Minibinder design against a bacterial VOC domain-containing protein

The target was a VOC domain-containing protein from Bacteria.

Target sequence: MSHVTAYLTTKGAADAIDFYARAFGATESYRLEFEGRVGHAEIVIGETTIMLSDEYAEYGAIAPVTLGGTTVALVLEVPDCEAVFQQAIDAGATLDRPMKDEPYGRGGWLIDPFGHRWNVATMTPDWDPSKMS

Starting binder sequence: MKLTVERERQVLSGEPIFVVRAEADKIRLSLTVKLRESALQIAAEIRRLYEEAGLSLFEIHRRVRPYVGLDSRGEPLRFLQ

Here is the predicted structure of the unmutated complex.
């Protein structure tokens, strides 16, 4: 079986792990530090593992705040998106787009303090993708 | 080598977790599991590899990373299960 997972570069990965714990209830499962920098870490949010590290420019691992943007966003599906959205803002995330109702559910967009973009959403039960408009 | 097992709680849920921490040779390694017994087993293996087999923490972390973990379910889990 094949899987895909996100590998985030963060400027200050130790602080990012703390933020993700406060914002999204992340639990660090693994951390390897060398000379004060996080070389590799793994956090679990719900049932998904996300990997991350500090910047390593020689390998092309460049954080969003250093690069000036990102091209990928993470979608976090949760039972209560209103609560999680506010929890993440309280933890330090910035509002990008406010909560909105859509045919497929309700959600809003955040930029975390490390420059990564998140959609926090609660999907409508029995949503049928063939009805996308 | 500094090696500890500490009981902690998840930030939001408050559920207990157990953190194995090892430090030597400018390396800090942390592994988190839900079961105390699993944490103790991981700590014992790290100690055995370091003290008895003479491995560095750099060599040890590869053996205890989730990809080659001792307990596959929920304990040092990876996406290849």
């Amino acid at each position: 079986m094949s899987h895909v997972t996100a590998y985030l570069t963060t400027k200050g990965a130790a602080d990012a792990i703390d933020f993700y714990a406060r914002a999204f209830g992340a639990t660090e499962s693994y951390r390897l530090e060398f000379e004060g920098r996080v070389g590799h870490a793994e956090i679990v949010i719900g049932e998904t593992t996300i990997m991350l590290s500090d910047e390593y420019a020689e390998y092309g691992a460049i954080a969003p705040v250093t690069l000036g943007g990102t091209t990928v966003a993470l979608v976090l599906e949760v039972p209560d998106c209103e609560a999680v959205f506010q929890q993440a803002i309280d933890a330090g995330a910035t509002l990008d787009r406010p909560m909105k109702d859509e045919p497929y559910g309700r959600g809003g967009w955040l930029i975390d303090p490390f420059g990564h973009r998140w959609n926090v959403a609660t999907m409508t039960p029995d949503w049928d993708p063939s009805k996308m408009s | 080598m500094k090696l500890t097992v500490e009981r902690e709680r998840q930030v939001l849920s408050g559920e207990p977790i157990f953190v194995v921490r090892a430090e030597a040779d400018k390396i800090r390694l942390s592994l988190t599991v839900k079961l105390r017994e699993s944490a103790l087993q991981i700590a014992a293996e790290i100690r055995r590899l370091y003290e008895e087999a003479g491995l560095s923490l750099f060599e040890i972390h590869r053996r205890v990373r989730p990809y080659v973990g001792l307990d596959s379910r929920g304990e040092p889990l990876r996406f290849l299960q």

All structures and binding outcomes here were computed, not measured.

Step 1. Against the target, V11E+F58E+R65L was predicted to perform far worse than the template (the best design so far, here the starting binder). In the binder's second helix, R65 had formed a salt bridge with target E42, whereas leucine only packed on target Y30. The loop mutation V11E lost contact with target R22, position 58 made no steady contact either way, and the binder shifted. Losing the charge pair plausibly contributed. As with every unfavorable variant, the mutations were discarded.

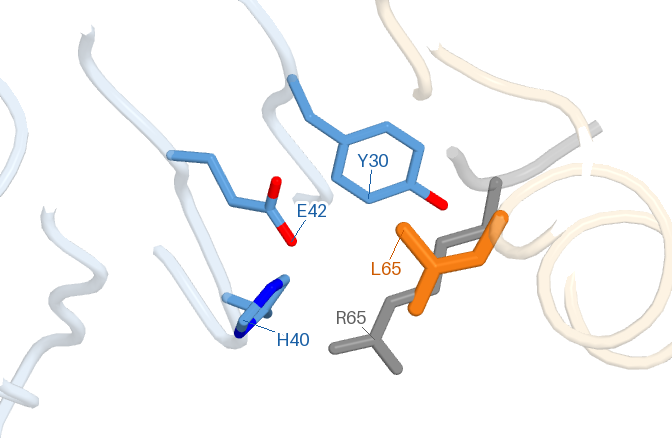
R65L near target Y30, H40 and E42, with the old side chain gray, the new one orange and target residues blue. Each close-up shows one of several predicted models, with close polar atoms joined by dashes; only those that persist from model to model count as bonds in the text.

Step 2. I27A+R78L+F79Y was predicted to bind more loosely than the template. I27, on the binder's third strand, had packed against target F34, while alanine only grazed target E33 and F34. Binder loop positions 78 and 79 had no lasting target contact before or after, so reduced hydrophobic packing at 27 was the likeliest cause.

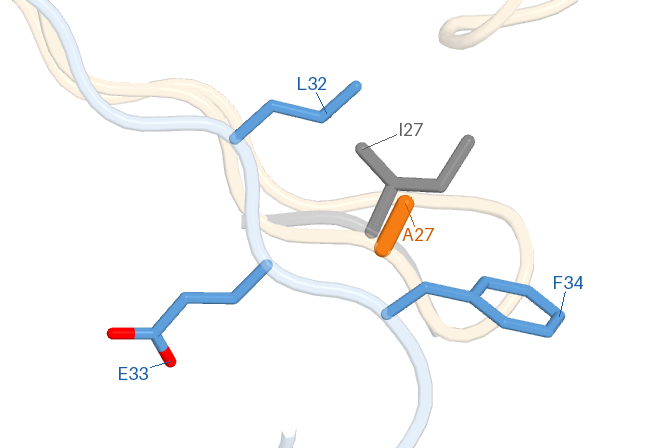
I27A beside target L32, E33 and F34.

Step 3. Predicted binding strength for L12V+L77I was lower than for the template. Binder loop residue L12 had rested on target G25 and Q87, but the shorter valine reached only G25. Position 77 stayed off the interface. Valine branches close to the backbone and may have suited this loop less well.

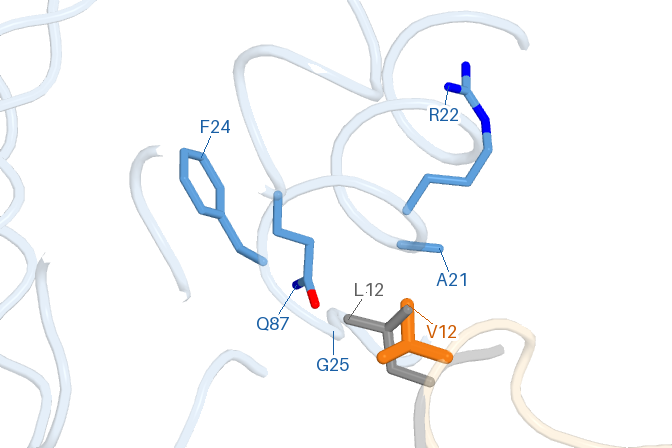
L12V near target A21, R22, F24, G25 and Q87.

Step 4. The Q10H+R28F variant performed far worse than the template in the prediction. On the binder's first strand, histidine preserved Q10's hydrogen bond and packing with target T27. On the third, F28 kept the backbone bond to target E33 and added packing on target R31. Binder V11 lost target R22, but the contacts otherwise did little to explain so large a drop.

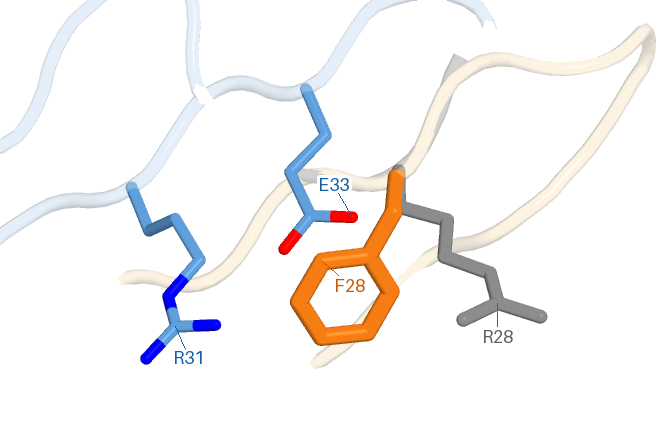
R28F beside target R31 and E33.

Step 5. With V11E+T32L, modelled binding was looser than with the template. Binder T32, on the third strand, had hydrogen-bonded to the backbone of target E28. Leucine, which has no hydroxyl, packed on E28 instead, though backbone pairing with target S29 survived. Binder E11 lost valine's packing on target A21 and R22, and binder Q10 let go of target T27. Either mutation could have loosened this end of the interface.

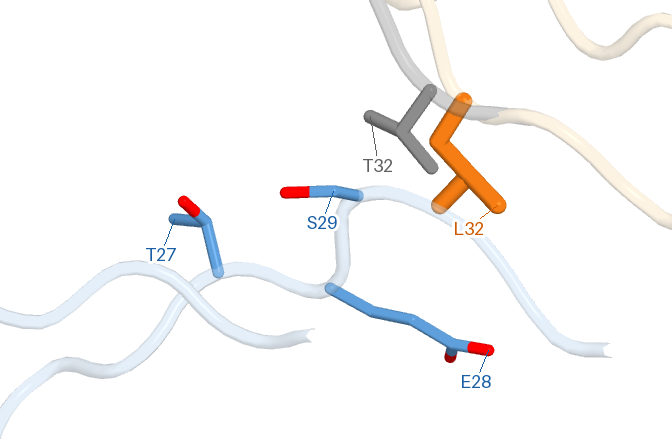
T32L beside target T27, E28 and S29.

Step 6. Binding strength for R65H+L77H was computed to be higher than for the template. Binder H65 replaced arginine's salt bridge to target E42 with a hydrogen bond and packing, while staying against target Y30. The binder shifted, and position 77 still made no steady contact. Histidine's compact polar ring probably suited a spot shared by an aromatic and an acidic residue. Both mutations entered the template.

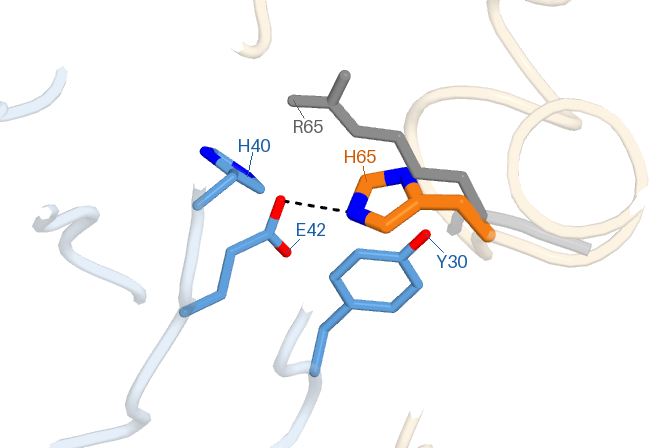
R65H near target Y30, H40 and E42.

Step 7. Against the target, I27L+E51D+V68A was predicted to perform better than the template. Binder L27 packed on target L32 as well as F34, and its neighbor K26 also settled on F34. As the binder shifted, its loop residue A68 met target Y30, which valine had not. Position 51, in the binder's first helix, remained off the interface. The added nonpolar packing was a plausible cause, and all three mutations were carried forward.

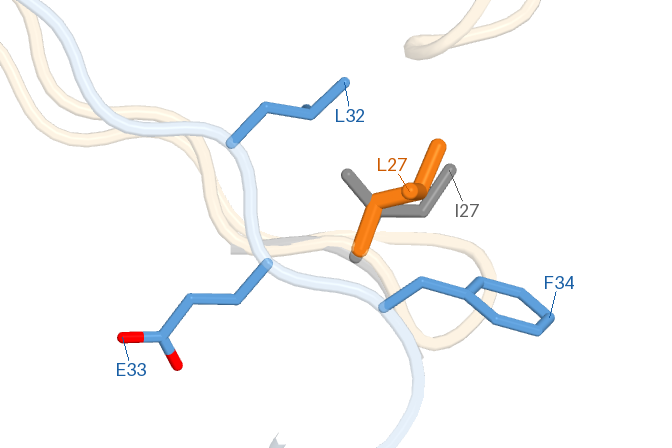
I27L beside target L32, E33 and F34.

Step 8. Q10I+K26M was expected to bind far more loosely than the template. Binder loop residue K26 had held target E35 through packing, a salt bridge and a backbone hydrogen bond. Uncharged methionine retained only the packing on target F34. Binder I10 lay against target T27 much as glutamine had, which pointed to the loss of E35 as the likelier cost.

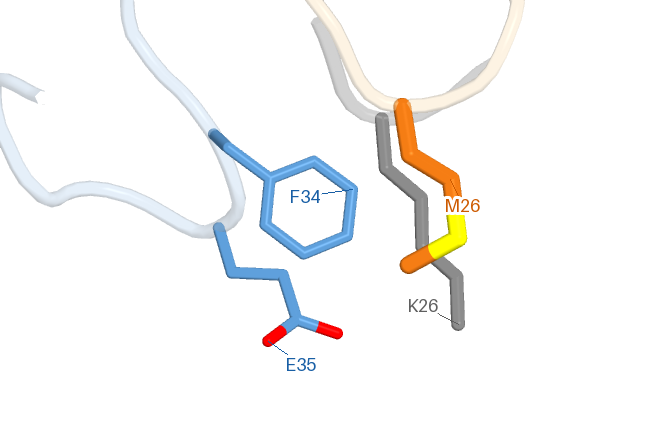
K26M beside target F34 and E35.

Step 9. Predicted binding strength for L27V+T32S fell far below the template's. Binder S32 reproduced threonine's contacts with target E28 and S29, but the smaller V27 no longer reached target L32. Binder L29 lost that residue too, and binder K26 lost its F34 packing and E35 salt bridge with the target. Shrinking position 27 may therefore have unsettled its neighbors.

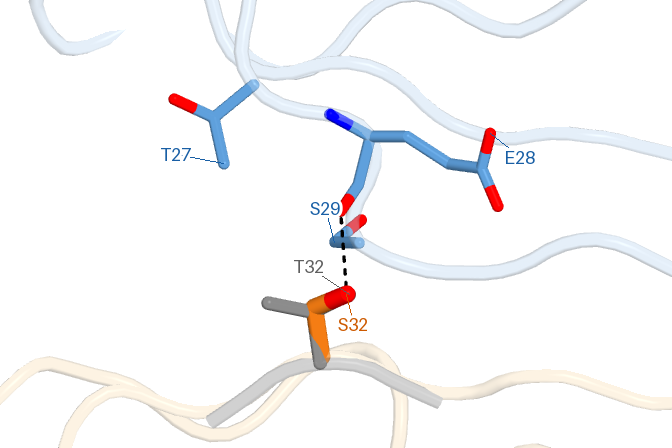
T32S beside target T27, E28 and S29.

Step 10. L31D+H65L performed far worse than the template in the model. Both mutations were at binder positions that packed on target Y30. On the third strand, D31 left the ring and merely brushed target S29. L65 stayed on Y30 but could not hydrogen-bond to target E42. The binder shifted, and its H61 lost a backbone bond to Y30. The exchange seemed to put a charge where nonpolar packing was favored and remove a polar group where one was useful.

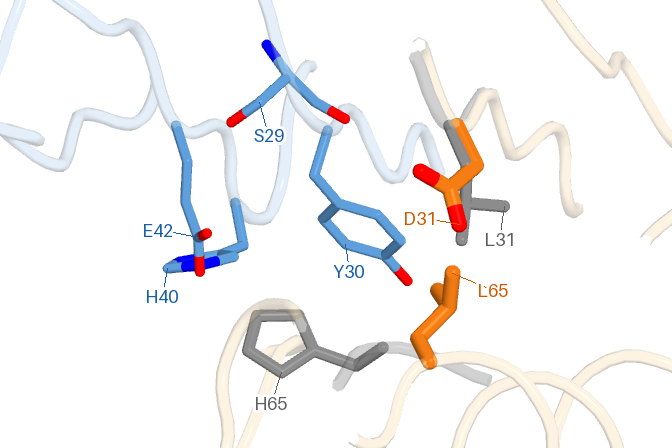
H65L and L31D near target S29, Y30, H40 and E42.

Step 11. L12I+H65F was predicted to bind far more loosely than the template. Binder I12 kept target G25 but lost Q87. Binder F65 packed on target Y30 without engaging E42, and binder H61 again lost its backbone bond to Y30. A ring without histidine's polar nitrogens appeared insufficient, although L12I may have shared the blame.

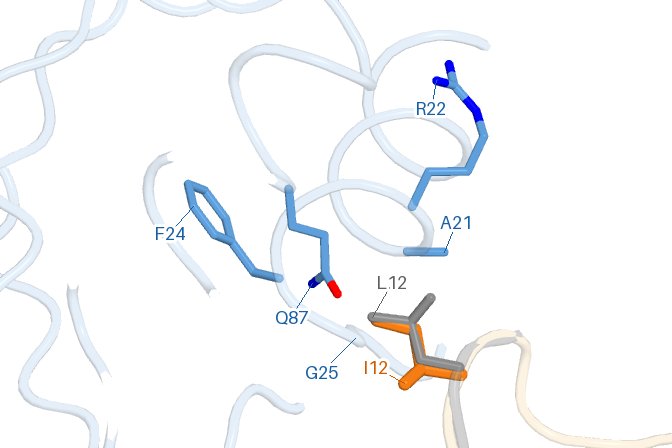
L12I near target A21, R22, F24, G25 and Q87.

Step 12. Modelled binding strength for S38D+P66K was higher than for the template. Neither position, in the binder's first and second helices respectively, touched the target steadily before or after, so contacts did not explain the gain. Replacing proline might have eased the helix carrying H61 and H65, but this was not tested alone. The variant became the template.

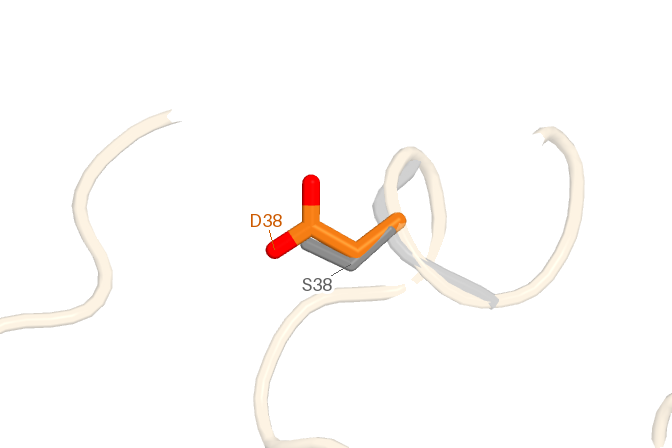
S38D, with no target residue close enough to be drawn.

Step 13. Against the target, K26F+H61W+H65Y was predicted to perform far worse than the template. Binder F26 kept the backbone bond to target E35 but not the salt bridge. In the second helix, W61 packed on target Y30 and L32 but lost histidine's hydrogen bonds to Y30. Binder Y65, despite its hydroxyl, did not engage target E42, and binder L70 left target V44. Bulky aromatics apparently could not stand in for the polar contacts.

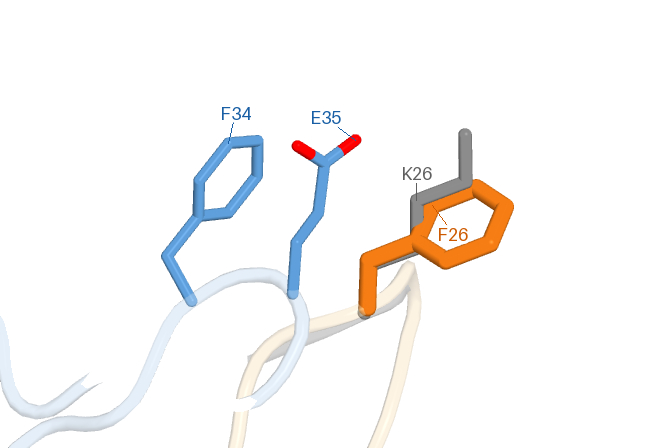
K26F beside target F34 and E35.

Step 14. With L27I+A68G, computed binding was looser than with the template. Binder I27 touched target F34 but not L32, which binder L29 also lost. Without alanine's methyl group, binder G68 no longer packed on target Y30. This supported the reading of step 7, again without separating the two positions.

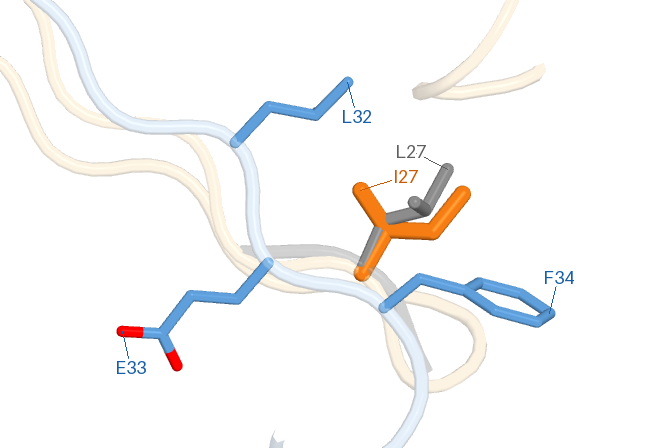
L27I beside target L32, E33 and F34.

Step 15. Predicted binding strength for L12I+D25Q+L31F was far lower than for the template. Binder I12 touched target R22 and Q87 in addition to G25, and binder F31 still packed on target Y30. The loop mutation D25Q gave up only a marginal contact with target F34. The losses lay elsewhere: binder Q10 no longer packed on target T27, nor L27 on target L32, and H61 lost its backbone bond to target Y30. The new side chains may have disturbed the overall fit.

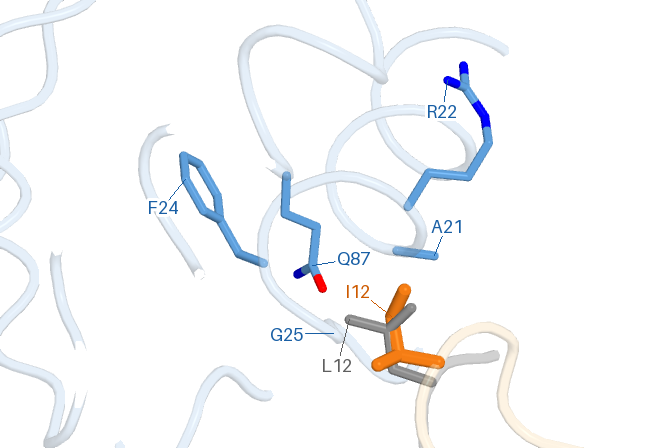
L12I near target A21, R22, F24, G25 and Q87.

Step 16. V11I+L27A performed far worse than the template in the prediction. Binder I11 kept target A21 but lost R22. Binder A27 gave up its packing on target L32 and F34, and binder K26 lost its F34 packing and E35 salt bridge with the target. The resemblance to step 9 suggested that leucine at 27 helped position the adjacent lysine.

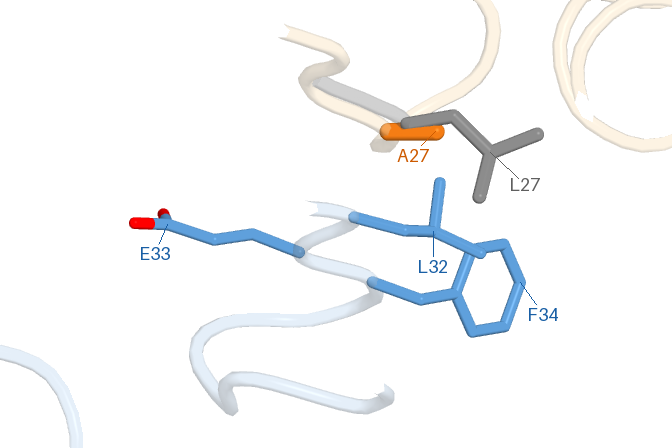
L27A beside target L32, E33 and F34.

The best design came from step 12 and carried I27L+S38D+E51D+R65H+P66K+V68A+L77H. It was predicted to bind far better than the starting binder, with a confidently modelled interface.

Final binder sequence: MKLTVERERQVLSGEPIFVVRAEADKLRLSLTVKLREDALQIAAEIRRLYDEAGLSLFEIHRRVHKYAGLDSRGEPHRFLQ

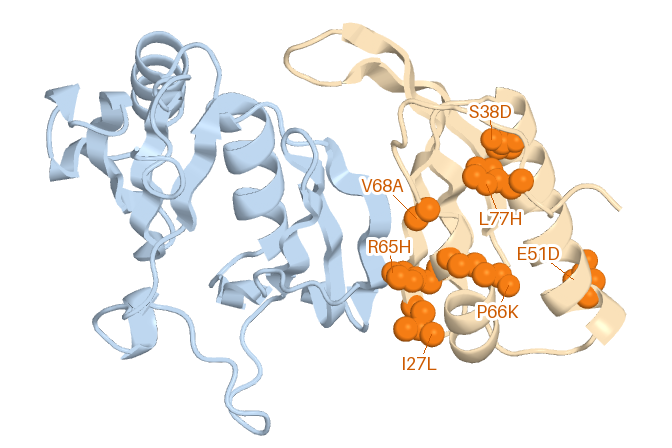
The final complex, with the target pale blue, the binder pale orange and side chains that differ from the start as orange spheres.

Overall, the predictions favored a binder strand paired with the target's, with binder K26, R28, S30 and T32 bonding through the backbone to target E35, E33, R31 and S29. Along it, they favored lysine at 26 for the E35 salt bridge, leucine at 27 to span target L32 and F34, leucines at 29 and 31 against target Y30, and threonine at 32 to bond to the target E28 backbone. Around target Y30, they favored histidine at binder 61, alanine at 68, and histidine at 65, which also hydrogen-bonded to target E42. Binder Q10, V11, L12 and L70 completed the interface against target A21, R22, G25, T27 and V44.

The predictions disfavored uncharged replacements at binder 26, smaller or beta-branched residues at 12 and 27, aspartate or phenylalanine at 31, and leucine or large aromatics at 61 or 65 wherever these were tried. Every step changed several positions, so these preferences remained inferences.